# Designing a minibinder for a bacterial DUF433 domain-containing protein

Target sequence: MRRATSNAYNKLIKLAFEEQKLMFNNSSIISVSPDVMGGTPVFAGTRVPVQTLLDYLKAGESINDFLDGFPTVTREQVIAFLEEAGNNLVSMVA

Starting binder: EEEEEEEELEKELEELGEKAKKSPSKESLVKMAEIIAKLFTAGRVSSIVIDVFEFLMTIYSFSSFAELLASQ

Predicted structure:
Amino acid sequence: MRRATSNAYNKLIKLAFEEQKLMFNNSSIISVSPDVMGGTPVFAGTRVPVQTLLDYLKAGESINDFLDGFPTVTREQVIAFLEEAGNNLVSMVA
Amino acid sequence: EEEEEEEELEKELEELGEKAKKSPSKESLVKMAEIIAKLFTAGRVSSIVIDVFEFLMTIYSFSSFAELLASQ
Repeated sequence: MRRATSNAYNKLIKLAFEEQKLMFNNSSIISVSPDVMGGTPVFAGTRVPVQTLLDYLKAGESINDFLDGFPTVTREQVIAFLEEAGNNLVSMVA
Repeated sequence: EEEEEEEELEKELEELGEKAKKSPSKESLVKMAEIIAKLFTAGRVSSIVIDVFEFLMTIYSFSSFAELLASQ
């Protein structure tokens, strides 16, 4: 069996974020609601998906560029998300 | 000086990521996760760092699935 294609890769990334959202469920950083983007994880108090931040950063944009484009998201939310994501990743692979 | 240290960590992360795509090991994945956590805390989030982060999330999801199947 060949390694997963890009479509399969995107599905796995979404599943990994859904696992992470269970750890973020009571956080003021990330919100999940079926009334918001069909349950897609968003920054709390906004309709901006967490994946949008990651897409910006993968494209070489900065956090500042992202915040300029999505002003309802605060810098504090982005930094807290990144800190939690990094800490969760370390726990997952340990 | 702090900027130089972050650049060196990012370079090491890129090299570890390339090797892990061919032959992942627990030691390399743990080290990559530790480097990513340090860079995220410092606010250094280049495309390289995000690519490796998403790669690790993919690998971990496979490992969790395999462990679930093995437990049956």

Every structure and binding outcome here comes from computation, not measurement.

## E34Q + E54P + F62L

What happens when the starting design, our first baseline, loses two acids and an aromatic ring?

Prediction: Affinity falls sharply, and no reliable complex emerges. In the baseline, binder E54 forms a salt bridge with target K58, F62 touches target L12, and E34 grazes target V90. Proline removes the bridge and may distort helix 3, although no change is tested alone.

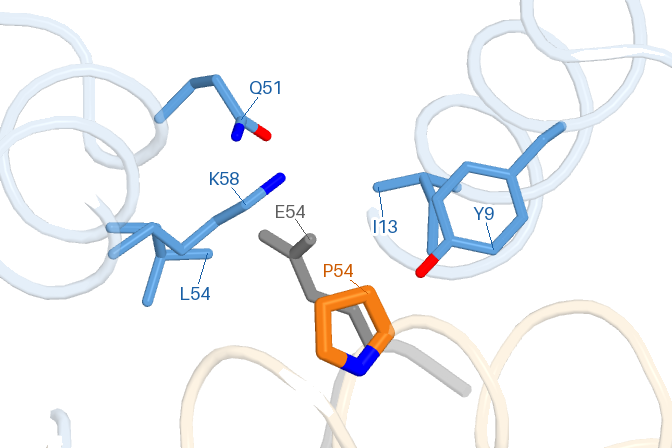
E54P overlaid on the baseline pose near target I13 and K58, with the old side chain gray, the new orange and target residues blue. Throughout, dashed lines are the polar contacts of just the one model drawn; the description keeps to bonds found in a majority of the models.

## K26H + F40K + D51N

Can the binder's helix 2 take lysine in place of phenylalanine?

Prediction: The mutant suffers a large loss, with no dependable placement. Binder K26 and D51 have only marginal contacts, whereas F40 rests against target L82. Losing that hydrophobic pairing is the likeliest cause.

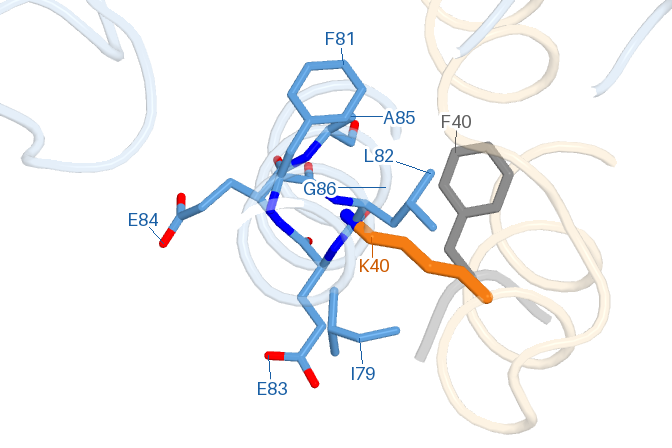
F40K overlaid on the baseline pose near target L82 and A85.

## I36F + E54V + F62L

How does an all-hydrophobic set of replacements fare?

Prediction: Binding is greatly reduced, and the pose is uncertain. Valine cannot keep binder E54's bridge to target K58, and phenylalanine may crowd target L89, where binder I36 fits.

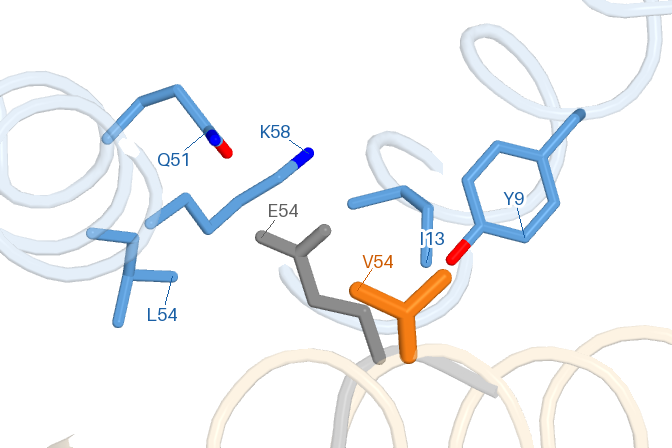
E54V overlaid on the baseline pose near target I13 and K58.

## A37N + Y60L + S63P

What follows from changing the binder's helices 2, 3 and 4 together?

Prediction: Binding is improved, making this the baseline. Binder N37 keeps alanine's contact with target G86, reaches V90 and hydrogen-bonds to N87. Binder L60 covers target M92 and V93 as tyrosine did, P63 has no lasting contact, and E54 loses target I13. The new hydrogen bond plausibly helps, but the credit is shared.

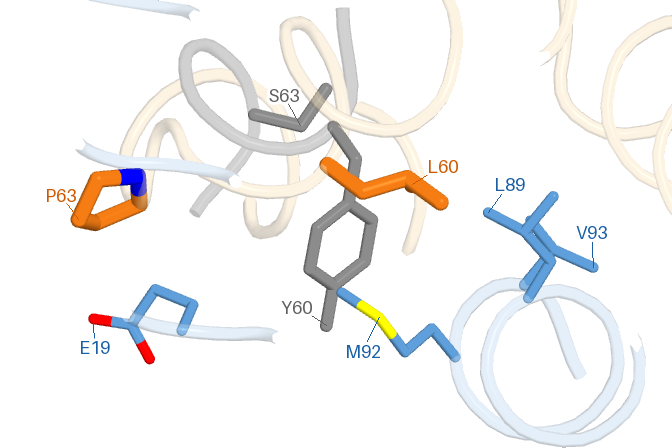
Y60L and S63P with target E19, M92 and V93.

## V30W + D51Q + E54Q

Can amides replace two helix 3 acids while position 30 grows?

Prediction: Affinity falls. Binder W30 still meets target V93, and the binder's Q51 and S47 add contacts with target K58. Binder Q54 hydrogen-bonds to target Q51 and K58 and ends the like-charge pairing with target D55. However, the salt bridge disappears, as does binder A33's contact with target V93, and these losses may outweigh the additions.

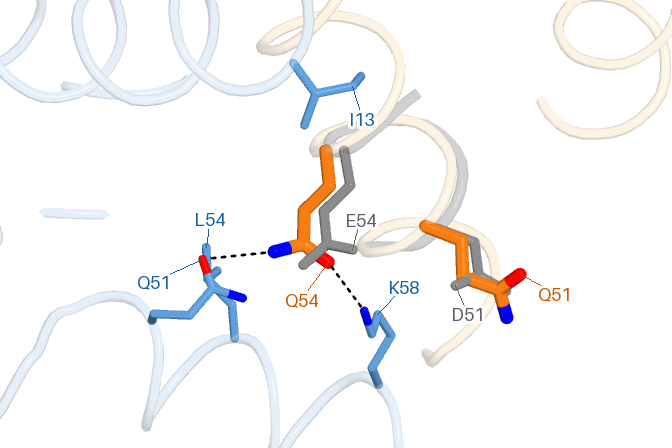
E54Q and D51Q with target Q51, L54 and K58.

## F40A + D51G + F62Y

What if two binder side chains shrink and another gains a hydroxyl?

Prediction: The set is very harmful, leaving the complex unresolved. Alanine probably cannot replace binder F40 against target L82, and glycine may loosen helix 3. Binder F62 has no stable contact to lose in this baseline.

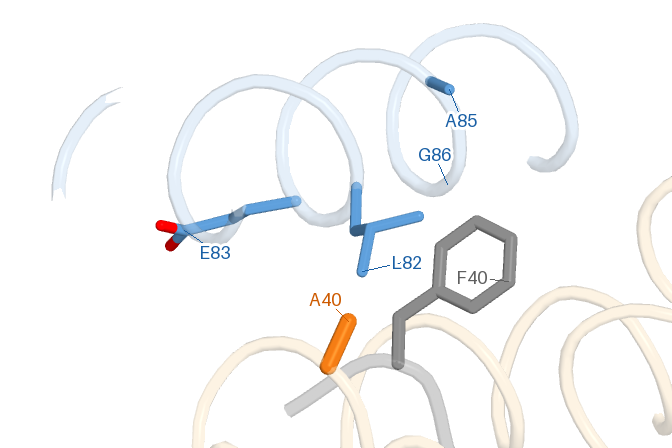
F40A with target L82 and A85.

## E34D + V45I + L60F

Do three chemically conservative changes matter?

Prediction: Affinity drops steeply, with no trustworthy pose. Binder V45 nestles among target L57, I63 and L82, and binder L60 lies against target M92 and V93. Extra bulk may be at fault, yet tyrosine fitted at 60 earlier, so the contacts give no clear explanation.

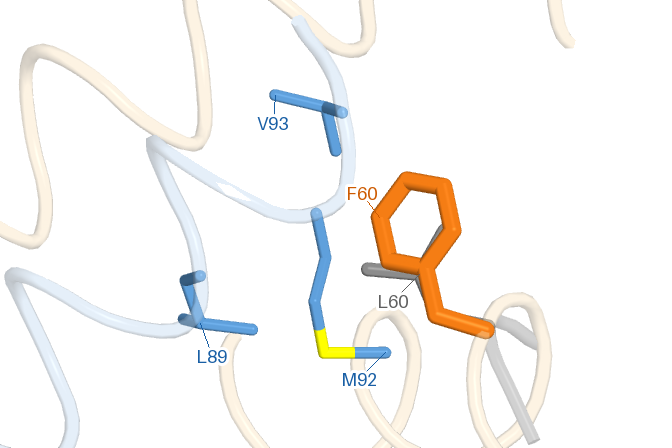
L60F overlaid on the baseline pose near target M92 and V93.

## F40Y + D51P + E54S

What comes of two new hydroxyls and a helix 3 proline?

Prediction: A large loss follows, and the binder finds no convincing position. Serine gives up binder E54's salt bridge to target K58, proline may disrupt the helix, and binder Y40 brings a polar group near target L82.

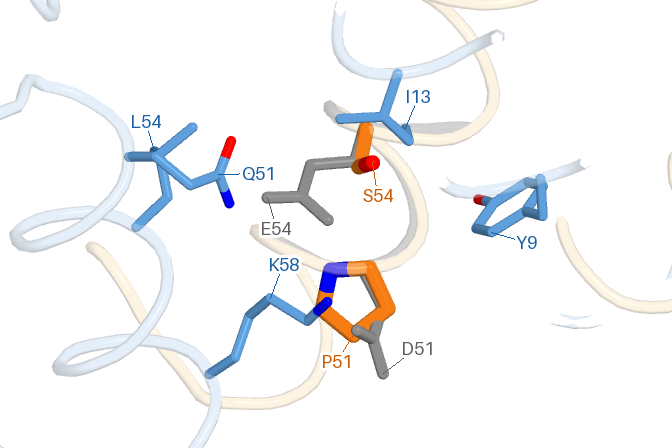
E54S and D51P overlaid on the baseline pose near target Q51 and K58.

## F40G + D51Y + F62L

Can the binder trade rings at 40 and 62 for one at 51?

Prediction: Binding is severely reduced, with no reliable docking. Glycine leaves no side chain to cover target L82. Since binder D51 and F62 contribute little contact, suspicion again falls on removing F40.

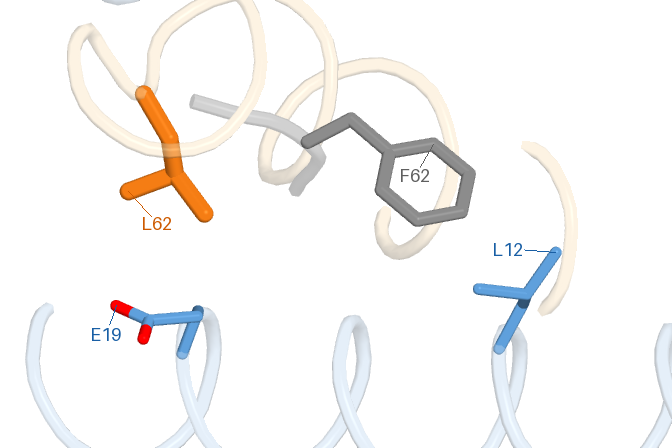
F62L overlaid on the baseline pose near target L12 and E19.

## E1P + V45P + S47A

How does the binder respond to changes at its N-terminus and around the start of helix 3?

Prediction: Affinity rises, and the mutant becomes the baseline. Binder P45 keeps only target L82 of valine's partners, A47 still touches target K58, and P1 stays off the interface. Binder F40 gains target A85 and binder M57 gains target M23, while F53 loses target L54. A stiffer loop may seat the helices better, though no change is isolated.

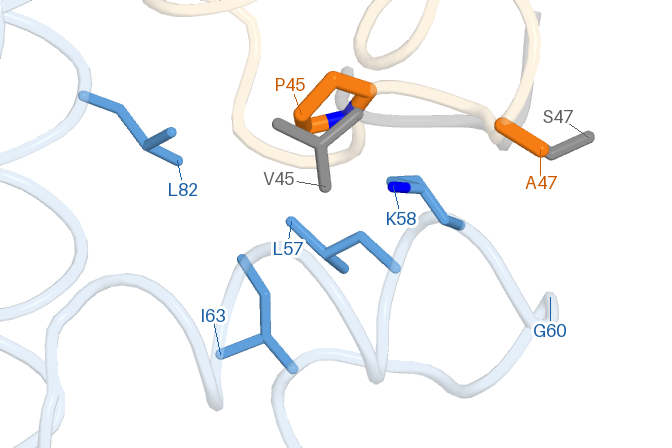
V45P and S47A with target L57, K58 and L82.

## E14A + L29Y + S64E

What do changes in binder helices 1, 2 and 4 accomplish?

Prediction: Binding is essentially unchanged, so the baseline stays. Binder positions 14 and 64 have no persistent target contact before or after, and Y29 only brushes target V93, as leucine does.

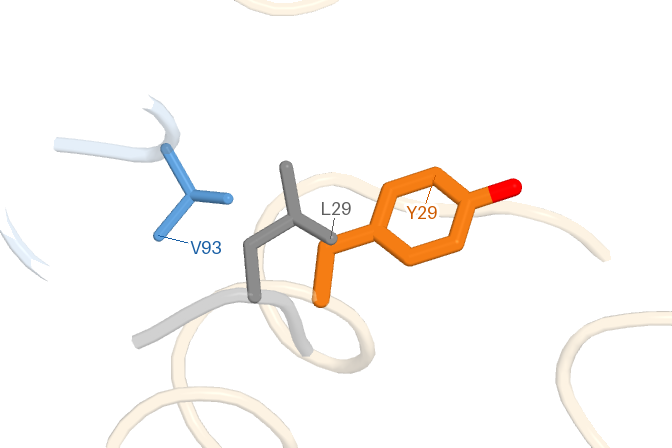
L29Y with target V93.

## N37G + P45I + F53Y

What happens when two recently changed binder positions change again, alongside F53?

Prediction: The combination is harmful. Binder G37 loses the hydrogen bonds to target N87 and the contact with V90, scarcely reaching G86. Binder I45 regains target L57 and Y53 retains target A85 and L89, but binder M57 loses target M23. The missing hydrogen bonds are a plausible cause.

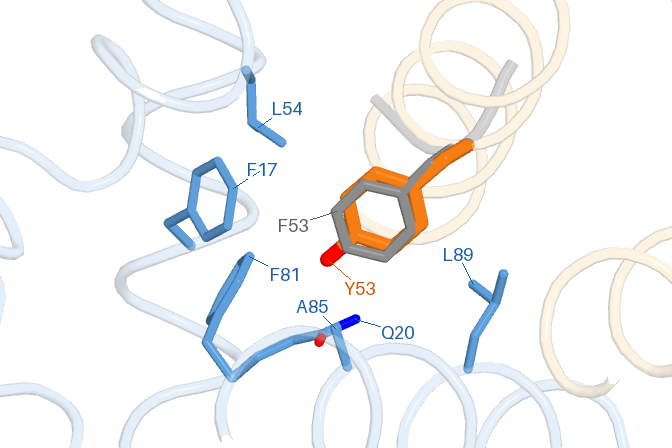
F53Y with target Q20, A85 and L89.

## K26Q + N37R + I50E

Can binder positions 37 and 50 carry charges?

Prediction: Affinity falls dramatically, and no pose is credible. Binder I50 lies against target L54, L57 and K58, where glutamate would probably bury a charge among leucines. Arginine may also be too long for binder N37's place beside target G86 and N87.

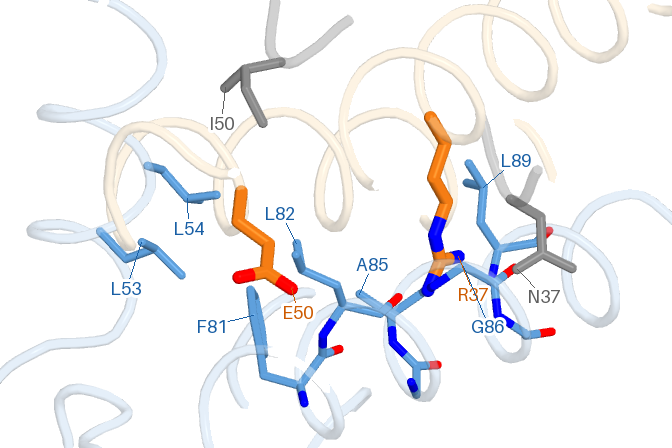
I50E and N37R overlaid on the baseline pose near target L54, G86 and N87.

## A33V + I36M + L60S

What if two helix 2 residues are reshaped and position 60 turns polar?

Prediction: The loss is large, with the binding mode undetermined. Binder A33 and I36 both meet target L89, and new shapes may fit poorly there. Serine likely leaves target M92 and V93 without the cover that leucine or tyrosine provides.

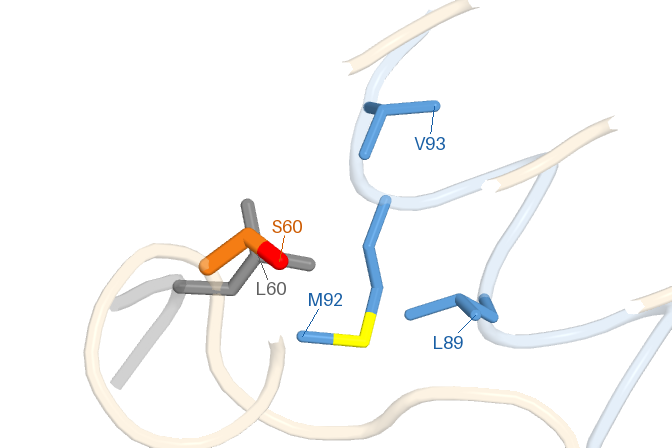
L60S overlaid on the baseline pose near target M92 and V93.

## E34Y + F40Y + F62M

How do two tyrosines in helix 2 and a loop methionine fare?

Prediction: They are strongly harmful, and placement becomes unreliable. Binder F40 contacts target L82 and A85, a nonpolar patch that may reject a hydroxyl. Binder E34 and F62 have little contact to lose, but their replacements could also contribute.

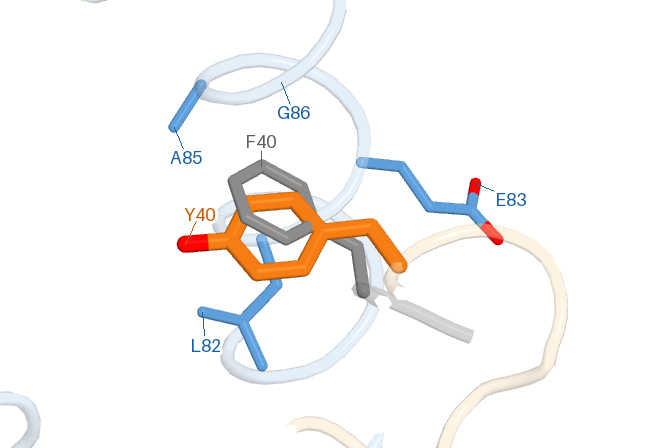
F40Y with target L82 and A85.

## L29Y + D51L + E54N

What does L29Y do when joined by two helix 3 changes?

Prediction: Binding is much reduced, without a dependable complex. L29Y appeared harmless earlier, which points toward the other two. Asparagine cannot preserve binder E54's salt bridge to target K58, while binder D51 only skims that lysine.

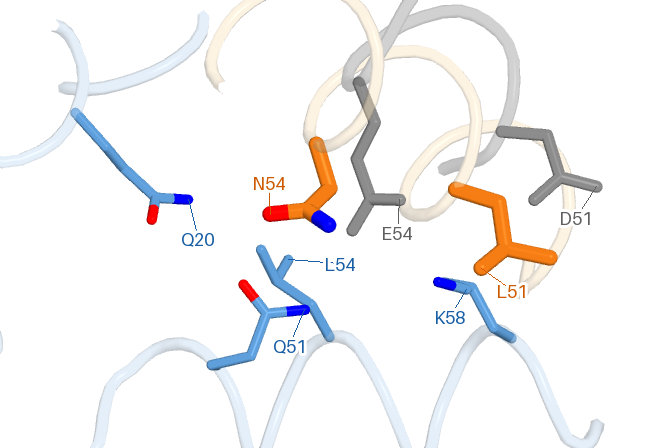
E54N and D51L overlaid on the baseline pose near target Q51 and K58.

## A33Y + I36P + M57V

Can helix 2 take a ring and a proline while position 57 shortens?

Prediction: Affinity plunges, and the model settles on no firm pose. Tyrosine probably overfills binder A33's space against target L89 and V90, proline may kink the helix, and valine lacks binder M57's reach toward target Q20 and M23.

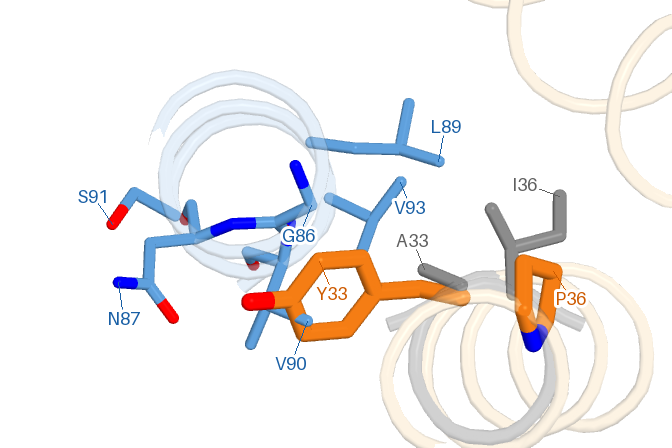
A33Y and I36P overlaid on the baseline pose near target L89 and V90.

## V30K + T41K + S64E

What is the effect of three new charges on the binder?

Prediction: This is a gain, and the mutant is carried forward. Binder T41 only grazes target E83, whereas K41 hydrogen-bonds to target N87. Binder K30 keeps valine's contact with target V93, presumably through its hydrocarbon stem. E64 makes no steady contact and appeared harmless before, so the lysines are the likelier contributors.

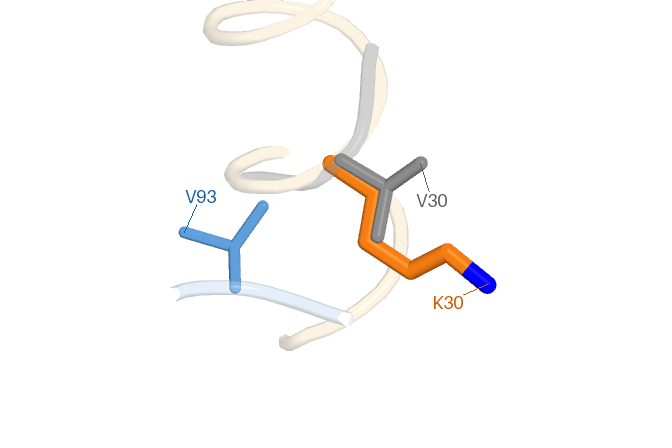
V30K with target V93.

## The best design

This last baseline is the best overall, with a confidently modelled interface and predicted binding greatly improved over the start. It carries E1P + V30K + A37N + T41K + V45P + S47A + Y60L + S63P + S64E.

Final binder: PEEEEEEELEKELEELGEKAKKSPSKESLKKMAEIINKLFKAGRPSAIVIDVFEFLMTILSFPEFAELLASQ

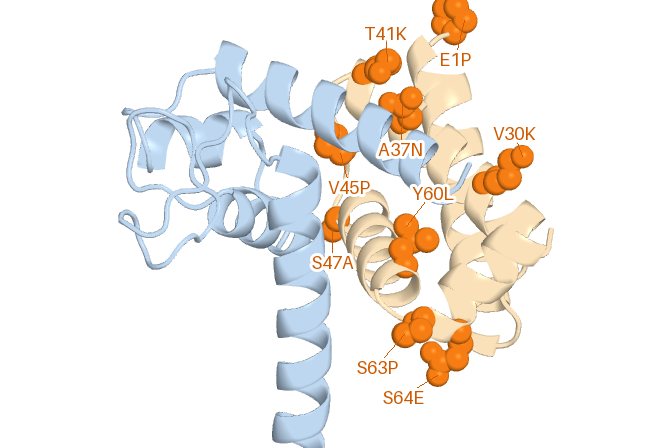
The final complex, with the target pale blue, the binder pale orange and side chains that differ from the start as orange spheres.

## What this target wants

The predictions favor nonpolar cover for the target helix running from L82 to V93. On the binder, that means small A33, aliphatic I36 and L56, and aromatic F53 around target L89, with F40 against target L82 and A85, and L60 against target M92 and V93. Binder I50 covers target L54 and L57, while M57, T58, S61 and F62 meet the target stretch from L12 to M23.

Favored polar contacts are binder N37 and K41 hydrogen-bonding to target N87, and binder E54 bridging to target K58. Proline suits the binder's loop at 45.

The predictions disfavor replacing binder F40 or E54, since every mutant that does so loses. They also argue against bulk at binder 33, charge at 50, a small polar residue at 60, and proline within helices 2 and 3. Because the changes come in groups, each single-position preference remains an inference.